The target was a nitroreductase family deazaflavin-dependent oxidoreductase from a Chloroflexota bacterium.

Target sequence: MDEIGLSLAGDGRVALLTTSGSRTGQPRTTAVGFVEEPDGSILVAATDPEAAWARNLDADPACEVEIGGRRFEATADRLGSVDHARAVHELILRYGTPSEGLGRGPSFRLEPIGEND

Starting nanobody sequence: QVQLQESGGGLVQPGGSLRLSCAASGSTISDYFMGWYRQVPGKERELVATISKSGRTKFADSARGRFTISRGNAKNTVYLQMNNLKPEDTAVYYCWSHSFSRGLPSTWGQGTQVTVSS

A model of the two together, with the target as the first chain:
């Protein structure tokens, strides 16, 4: 993960997403853009259909999210087409520059679990 | 390490009910988050319900109001009660567990088939 991603994550502008490697089982951390839902879940989307973190979430939905210093455990649900389109739209609005691939990769809702359990 | 075995699947008519069980062995589930996911062939696995160590539950929108998840820690088992079943509930149902103290990866059962058809 590059230093720009770490800086943006520290500022709360992107999320640090830790997933279980689909081949290795080892934790892998990447910076992803996000939109927060009113219930505290977040929406994320891959620009690449083959993004490693997206494959990891398909294989094991448990993940860790860090935003601005707040950390929580979550489970990922792959979004269906309607929610995917909305998530992509909101991500584009939040981050400004359209990504040519953003709508082509999968998207997920990351729902917090176990923060206070 | 925990091992999970699902049971209780089968063929049921629309409007019917099934109760799925997930028996755990190798560790007690009292310190695990537990849940149920389902998968239709050719589609990704999707959440149905989870239950925390303290008993807090969460449900996918498609399951809310029709499904109940509970844990029997004395029997080391998690249950999914499915009522008012619909053809779109047809899937392989997988038990899921995660220990936040042990971290990733989670543990999965082998699945049990639920078929809702007239």
């Amino acid at each position: 993960m590059d230093e720009i991603g770490l800086s943006l994550a520290g500022d709360g502008r992107v999320a640090l997403l830790t997933t279980s490697g689909s081949r290795t089982g080892q934790p892998r951390t990447t910076a992803v853009g996000f939109v927060e839902e009113p219930d505290g879940s977040i929406l994320v989307a891959a620009t690449d259909p083959e993004a490693a973190w997206a494959r990891n979430l398909d294989a094991d939905p448990a993940c860790e999210v860090e935003i601005g210093g707040r950390r929580f455990e979550a489970t990922a649900d792959r979004l269906g087409s309607v929610d995917h389109a909305r998530a992509v739209h909101e991500l584009i609005l939040r981050y400004g520059t359209p990504s040519e691939g953003l709508g082509r990769g999968p998207s997920f809702r990351l729902e917090p679990i176990g923060e206070n359990d | 390490q925990v091992q999970l075995q699902e049971s209780g699947g089968g063929l049921v008519q629309p409007g019917g009910s099934l109760r799925l069980s997930c028996a755990a062995s190798g560790s007690t589930i009292s310190d695990y988050f537990m849940g149920w996911y389902r998968q239709v062939p050719g589609k990704e696995r999707e959440l149905v319900a989870t239950i925390s160590k303290s008993g807090r539950t969460k449900f996918a929108d498609s399951a809310r109001g029709r499904f109940t998840i509970s844990r029997g820690n004395a029997k080391n088992t998690v249950y999914l009660q499915m009522n008012n079943l619909k053809p779109e509930d047809t899937a392989v149902y997988y038990c899921w567990s995660h220990s936040f103290s042990r971290g990733l990866p989670s543990t999965w059962g082998q699945g049990t088939q639920v078929t809702v058809s007239s």

All structures and binding outcomes here were predicted by computation, and none was measured.

## Variant 1: positions 33, 53 and 104

The binder received tyrosine in place of Phe33, arginine in place of Lys53 and alanine in place of Leu104. Phe33, in CDR1, had rested against target Ile113, Gly114 and Asp117; Lys53, in CDR2, against target Asp117; and Leu104, in CDR3, against target Thr19, Ser20 and Ala62.

Predicted affinity was higher, and this variant became the reference, the design on which further substitutions were made. Tyr33 formed a hydrogen bond to target Glu73, Arg53 grazed target Glu115, and Ala104 had no lasting contact. The binder's Ser52 and Ser54 also gained hydrogen bonds to target Glu115. These polar contacts may have helped, but no substitution could be credited individually.

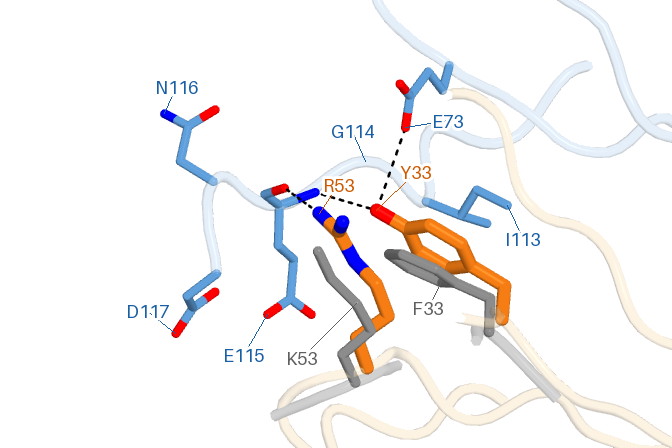
Tyrosine in place of Phe33 and arginine in place of Lys53, with old side chains gray, new ones orange, and target Glu73 and Ile113 through Asp117 blue. Only one of the repeated predictions is pictured each time, with dashes for its possible hydrogen bonds; the text follows the consensus of the predictions, so the two can differ.

## Variant 2: positions 54 and 106

This variant carried arginine in place of Ser54 in CDR2 and tyrosine in place of Ser106 in CDR3. Ser54 had hydrogen-bonded to target Glu115, while Ser106 had held target Asp60 through both backbone and side chain.

Predicted binding was greatly reduced, and the binder could not be placed reliably. Tyrosine may have been too long to reproduce serine's close hydrogen bond, though the arginine could also have contributed.

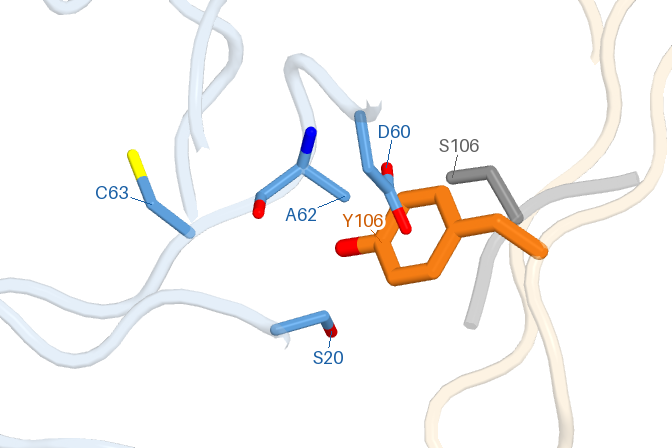
Tyrosine in place of Ser106, overlaid on the earlier pose near target Ser20, Asp60 and Ala62.

## Variant 3: positions 33 and 106

The substitutions were isoleucine in place of Tyr33, which had contacted target Glu73, Ile113 and Gly114, and arginine in place of Ser106, the partner of target Asp60.

The pair was computed to be highly unfavorable, leaving the binding geometry uncertain. Both removed a hydrogen-bonding hydroxyl, and a positive charge near the target's aspartate apparently did not compensate.

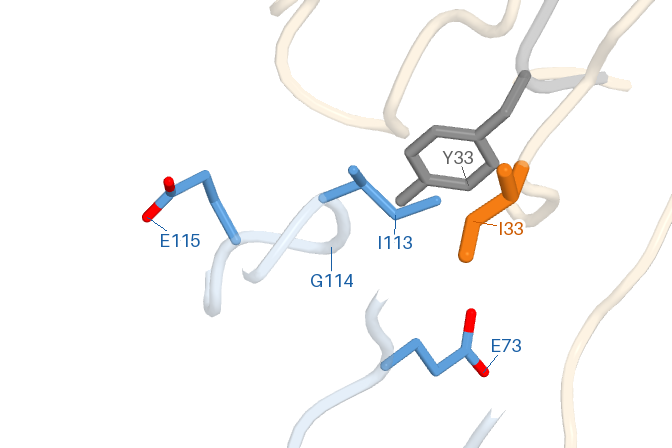
Isoleucine in place of Tyr33, with target Glu73, Ile113, Gly114 and Glu115.

## Variant 4: positions 58 and 100

Next came arginine in place of Lys58 in CDR2 and arginine in place of Phe100 in CDR3. Lys58 had hydrogen-bonded to the backbone of target Pro112, and Phe100 had lain across target Ala62, Cys63, Glu64, Glu73 and Ile113.

Predicted affinity was much lower, and no dependable arrangement emerged. Despite its glutamates, the patch beneath Phe100 may need a nonpolar ring more than a countercharge, although the change at 58 clouded that reading.

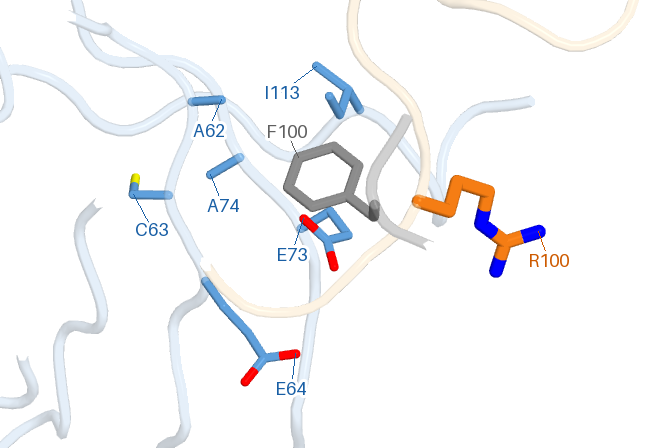
Arginine in place of Phe100, with target Ala62, Glu64, Glu73 and Ile113.

## Variant 5: positions 53 and 96

The binder was given asparagine in place of Arg53, which had only brushed target Glu115, and isoleucine in place of Trp96, a CDR3 residue lying against target Thr75.

This was predicted to be severely damaging, and the new contacts could not be established. Losing tryptophan's broad surface seemed the likelier cause, since Arg53 had touched so little.

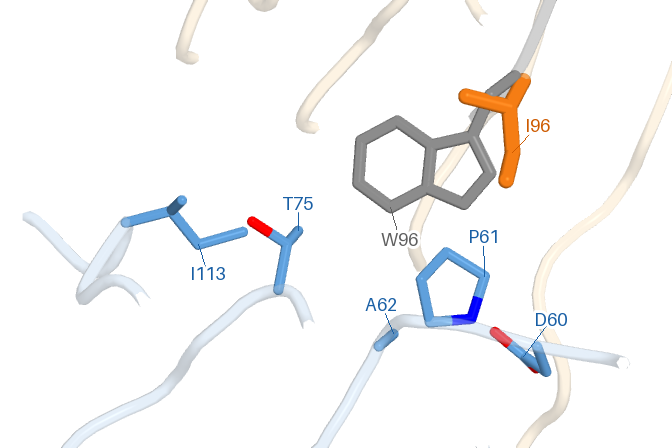
Isoleucine in place of Trp96, overlaid on the earlier pose near target Pro61, Ala62 and Thr75.

## Variant 6: positions 33 and 53

Valine in place of Tyr33 was combined with lysine in place of Arg53, restoring the starting residue there. The tyrosine had hydrogen-bonded to target Glu73 and covered target Ile113 and Gly114; the arginine had skimmed target Glu115.

Predicted binding was improved, making this the reference. Val33 kept only the contact with target Ile113, and Lys53 remained peripheral. Elsewhere, binder Leu47 reached target Asp77, binder Trp96 reached target Ala62, and binder Arg56 formed a salt bridge with target Asp117. A smaller residue at 33 may have let neighboring surfaces settle closer, and the tyrosine's hydrogen bond appeared dispensable.

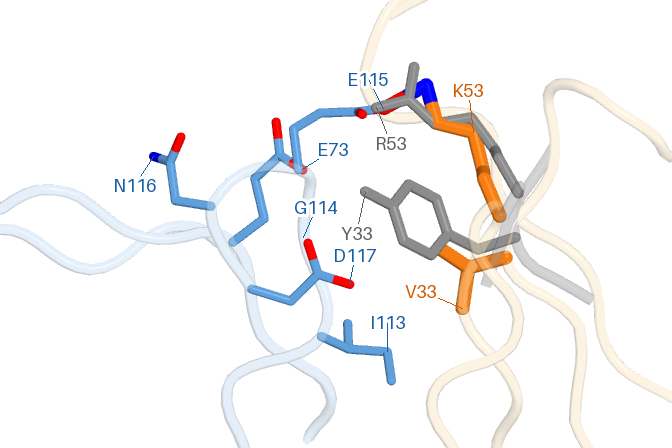
Valine in place of Tyr33 and lysine in place of Arg53, with target Glu73 and Ile113 through Asp117.

## Variant 7: positions 54 and 98

This variant had arginine in place of Ser54, by then without a consistent partner, and phenylalanine in place of His98, a CDR3 residue resting on target Ala62.

Predicted affinity was far lower. The binder shifted, with Arg54 against target Glu115 and Phe98 against target Ala62, Glu73 and Ile113. Binder Phe100 lost target Ile113, and framework residues Glu44 and Leu47 lost their packing against target Arg78 and Asp77, respectively. The new ring may have competed with Phe100, gaining local contacts at the expense of the wider fit.

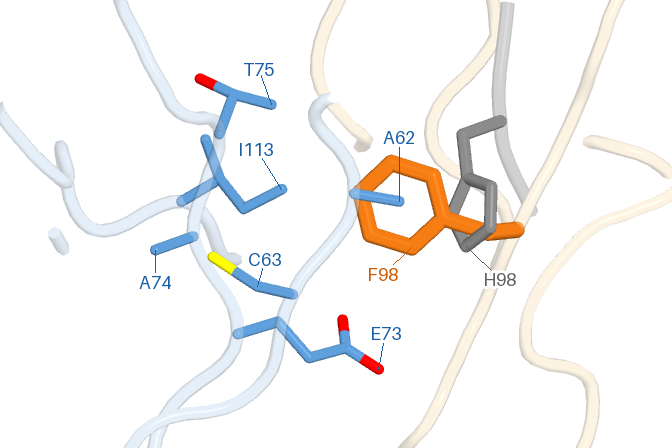
Phenylalanine in place of His98, with target Ala62, Glu73 and Ile113.

## Variant 8: positions 54 and 106

Threonine in place of Ser54 accompanied glycine in place of Ser106. The first serine had no regular contact, whereas the second had hydrogen-bonded to target Asp60.

The combination was computed to be unfavorable. Thr54 gained a hydrogen bond to target Glu115, and binder Trp96 gained one to target Asp60, but Gly106 retained only the backbone bond to that aspartate. The missing hydroxyl, or glycine's flexibility, may have outweighed the gains.

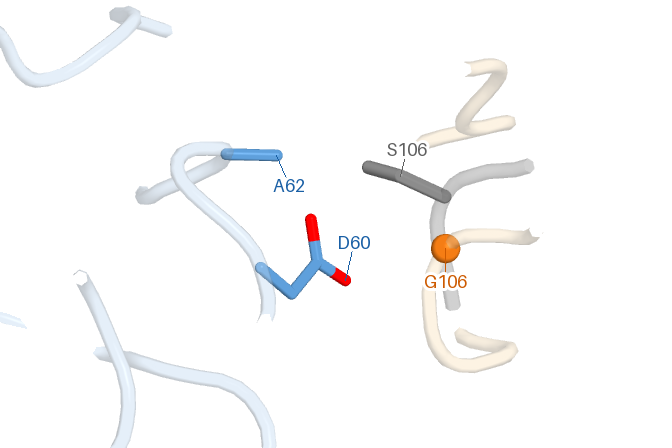
Glycine in place of Ser106, with target Asp60 and Ala62.

## Variant 9: position 96

The sole substitution was glutamine in place of Trp96, whose rings had spanned target Pro61, Ala62 and Thr75.

Predicted binding was sharply reduced, with no trustworthy placement of the binder. This isolated the importance of Trp96: a flexible, polar side chain probably could not cover those small target residues as a rigid, flat indole did.

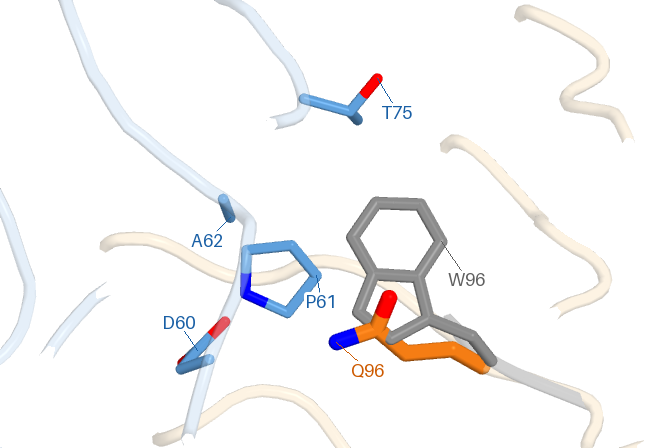
Glutamine in place of Trp96, overlaid on the earlier pose near target Asp60, Pro61, Ala62 and Thr75.

## Variant 10: position 54

Glycine in place of Ser54 removed a CDR2 side chain that had no persistent contact with the target.

Predicted binding was essentially unchanged, and the reference kept its serine. Glycine likewise found no partner, suggesting that this hydroxyl had contributed little.

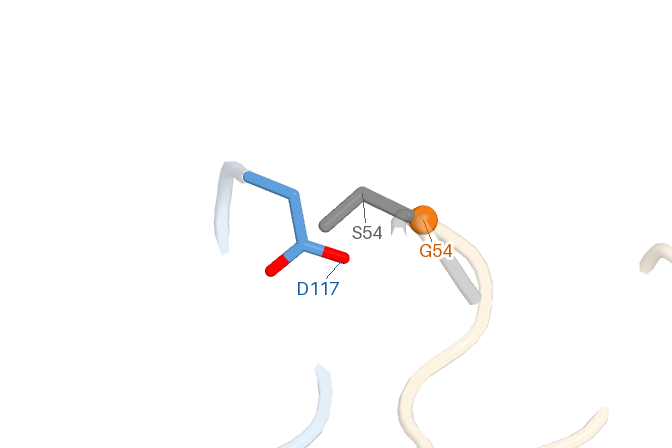
Glycine in place of Ser54, with target Asp117.

## Variant 11: position 50

The binder received phenylalanine in place of Thr50, a CDR2 residue that had touched only target Ile113.

The substitution was predicted to be advantageous and was carried into the reference. Phe50 reached across target Thr75, Glu111 and Ile113. In the framework, Tyr37 gained a hydrogen bond to target Thr75, and Arg45 gained one to the backbone of target Asp58. The ring probably filled space over the target's strands that threonine had left open.

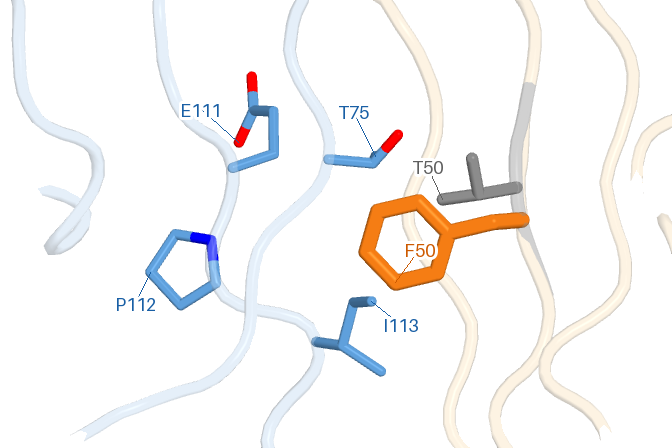
Phenylalanine in place of Thr50, with target Thr75, Glu111, Pro112 and Ile113.

## Variant 12: positions 54 and 105

Glycine in place of Ser54 was paired with isoleucine in place of Pro105 in CDR3. Both old residues had made only glancing contacts, the serine with target Glu115 and the proline with target Ser20, Gly25 and Asp60.

Predicted affinity was much lower, and the binder's position was unresolved. Those faint contacts did not explain the loss. Since glycine at 54 had been tolerated in the previous reference, suspicion fell on removing the proline, which may have held CDR3 in shape.

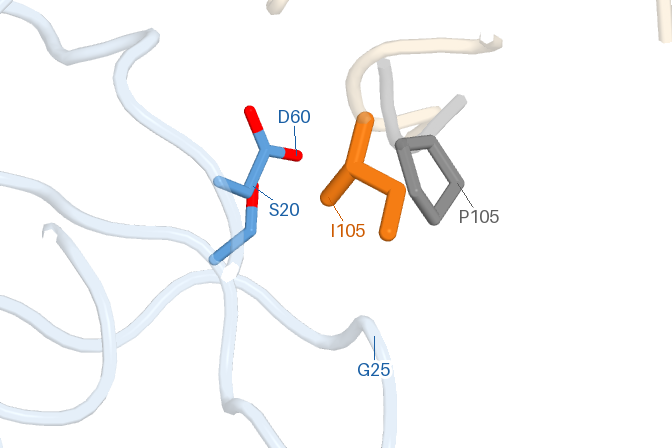
Isoleucine in place of Pro105, with target Ser20, Gly25 and Asp60.

## Variant 13: positions 50, 96 and 100

This variant combined leucine in place of Phe50, phenylalanine in place of Trp96 and leucine in place of Phe100. Phe50 had covered target Thr75, Glu111 and Ile113; Trp96, target Pro61, Ala62 and Thr75; and Phe100, target Ala62, Glu64, Glu73 and Ile113.

The set was computed to be strongly unfavorable and yielded no reliable complex. All three replacements were hydrophobic but smaller, suggesting that size and shape mattered at one or more of these positions.

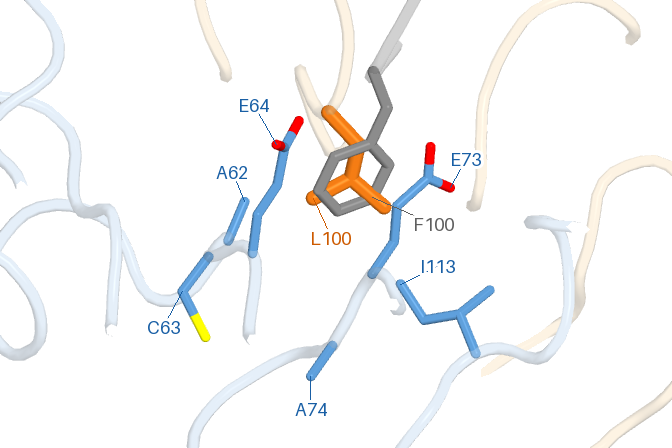
Leucine in place of Phe100, overlaid on the earlier pose near target Ala62, Glu64, Glu73 and Ile113.

## Variant 14: positions 52, 56 and 105

The substitutions were threonine in place of Ser52, tyrosine in place of Arg56 and alanine in place of Pro105. In CDR2, Ser52 had hydrogen-bonded to target Glu115, and Arg56 to the backbone of target Gly114. Pro105 had lightly touched target Ser20, Gly25 and Asp60.

Predicted binding was greatly reduced, without a clear orientation for the binder. Disturbed hydrogen bonds to the target's C-terminal loop, a looser CDR3, or both could have been responsible.

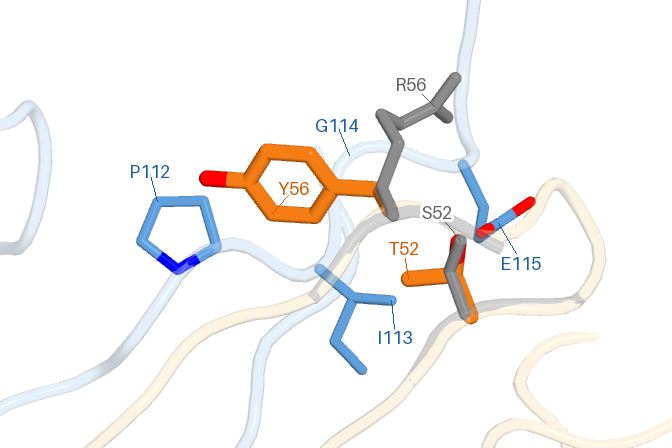
Tyrosine in place of Arg56 and threonine in place of Ser52, overlaid on the earlier pose near target Pro112 through Glu115.

## Variant 15: position 50

Methionine in place of Phe50 changed the side chain lying over target Thr75, Glu111 and Ile113.

This alone was predicted to be very damaging, and the resulting contacts were uncertain. Together with the earlier comparison to threonine, it suggested that the site preferred a flat aromatic ring, and that a flexible hydrophobic chain was insufficient.

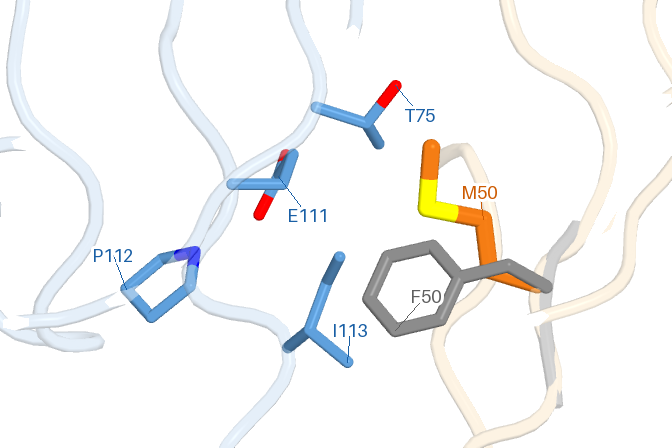
Methionine in place of Phe50, overlaid on the earlier pose near target Thr75, Glu111 and Ile113.

## Variant 16: positions 54, 58 and 98

The binder carried asparagine in place of Ser54, asparagine in place of Lys58 and tyrosine in place of His98. Ser54 had grazed target Glu115, Lys58 had formed salt bridges with target Asp39 and Glu111, and His98 had touched target Ala62.

Predicted affinity was far lower. Asn54 stayed marginal, Asn58 made only a hydrogen bond to target Glu111, and Tyr98 spread onto target Ile113 and Glu73, hydrogen-bonding to the latter. Binder Glu44 lost its salt bridge with target Arg78, and binder Arg45 its bond to target Asp58. Losing the charge at 58 was a plausible cause, as was enlarging the ring at 98, which echoed variant 7.

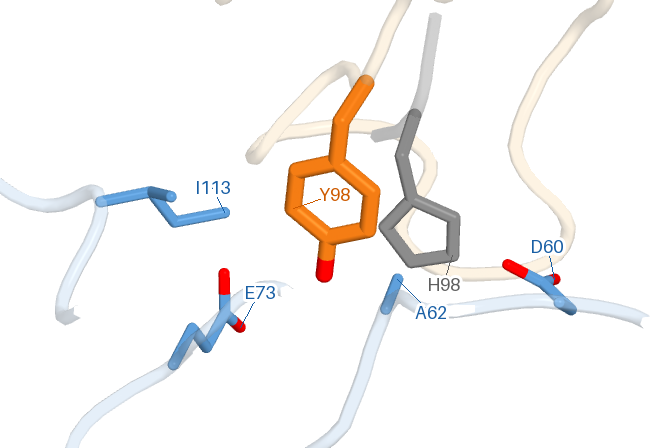
Tyrosine in place of His98, with target Asp60, Ala62, Glu73 and Ile113.

## Variant 17: position 33

Phenylalanine in place of Val33 restored the starting CDR1 residue where valine had contacted target Ile113.

The reversal was computed to be highly unfavorable. Phe33 reached target Ala62, Glu73 and Ile113, but the binder moved, and its Tyr37 traded contacts with target Pro61, Thr75 and Ala76 for target Ala59. With Phe50 present, another large ring probably crowded the area around the target's isoleucine.

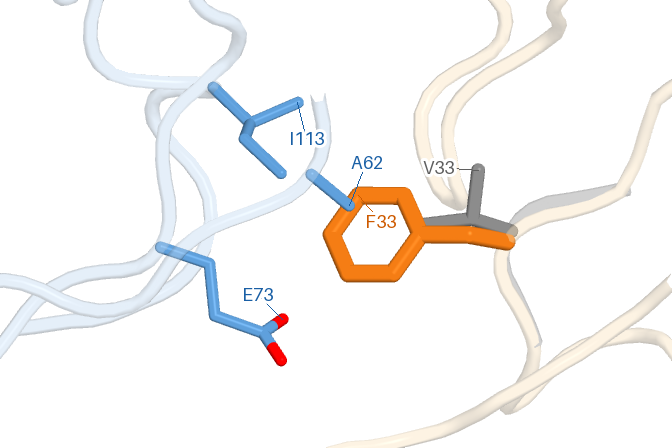
Phenylalanine in place of Val33, with the old binder overlaid on the new pose near target Ala62, Glu73 and Ile113.

## The resulting design

Variant 11 was the best overall. Relative to the start, it carried valine in place of Phe33, phenylalanine in place of Thr50 and alanine in place of Leu104. Its predicted affinity was much higher, though confidence in the modelled interface was moderate.

Final sequence: QVQLQESGGGLVQPGGSLRLSCAASGSTISDYVMGWYRQVPGKERELVAFISKSGRTKFADSARGRFTISRGNAKNTVYLQMNNLKPEDTAVYYCWSHSFSRGAPSTWGQGTQVTVSS

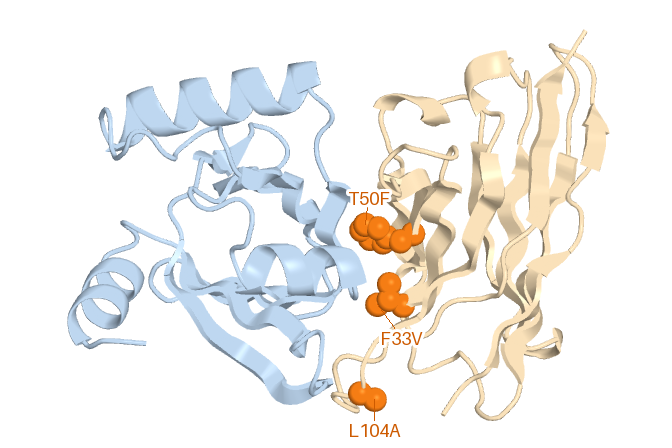
The final complex, with the target pale blue, the binder pale orange and side chains differing from the start as orange spheres.

The predictions favored an aromatic core of binder Phe50, Trp96 and Phe100 over the target surface around Pro61, Ala62, Thr75 and Ile113, with a compact valine at 33. Single substitutions supported the choices at 33, 50 and 96; the case for Phe100, and for keeping His98, rested on combined changes.

Around that core, the favored design met the acidic target with well-placed polar groups: binder Ser106 at target Asp60, binder Ser52 at target Glu115, and binder Lys58 at target Asp39 and Glu111. Framework residues Tyr37, Glu44, Arg45, Leu47 and Trp108 extended the interface but were never varied.

The predictions argued against exchanging core aromatics for smaller or more flexible side chains, and against phenylalanine at 33 alongside Phe50. Less directly, they disfavored larger rings at 98 and replacing Lys58, Pro105 or Ser106. Extra local contacts brought no predicted benefit in the variants where the framework lost its hold on the target's strand from Thr75 to Arg78.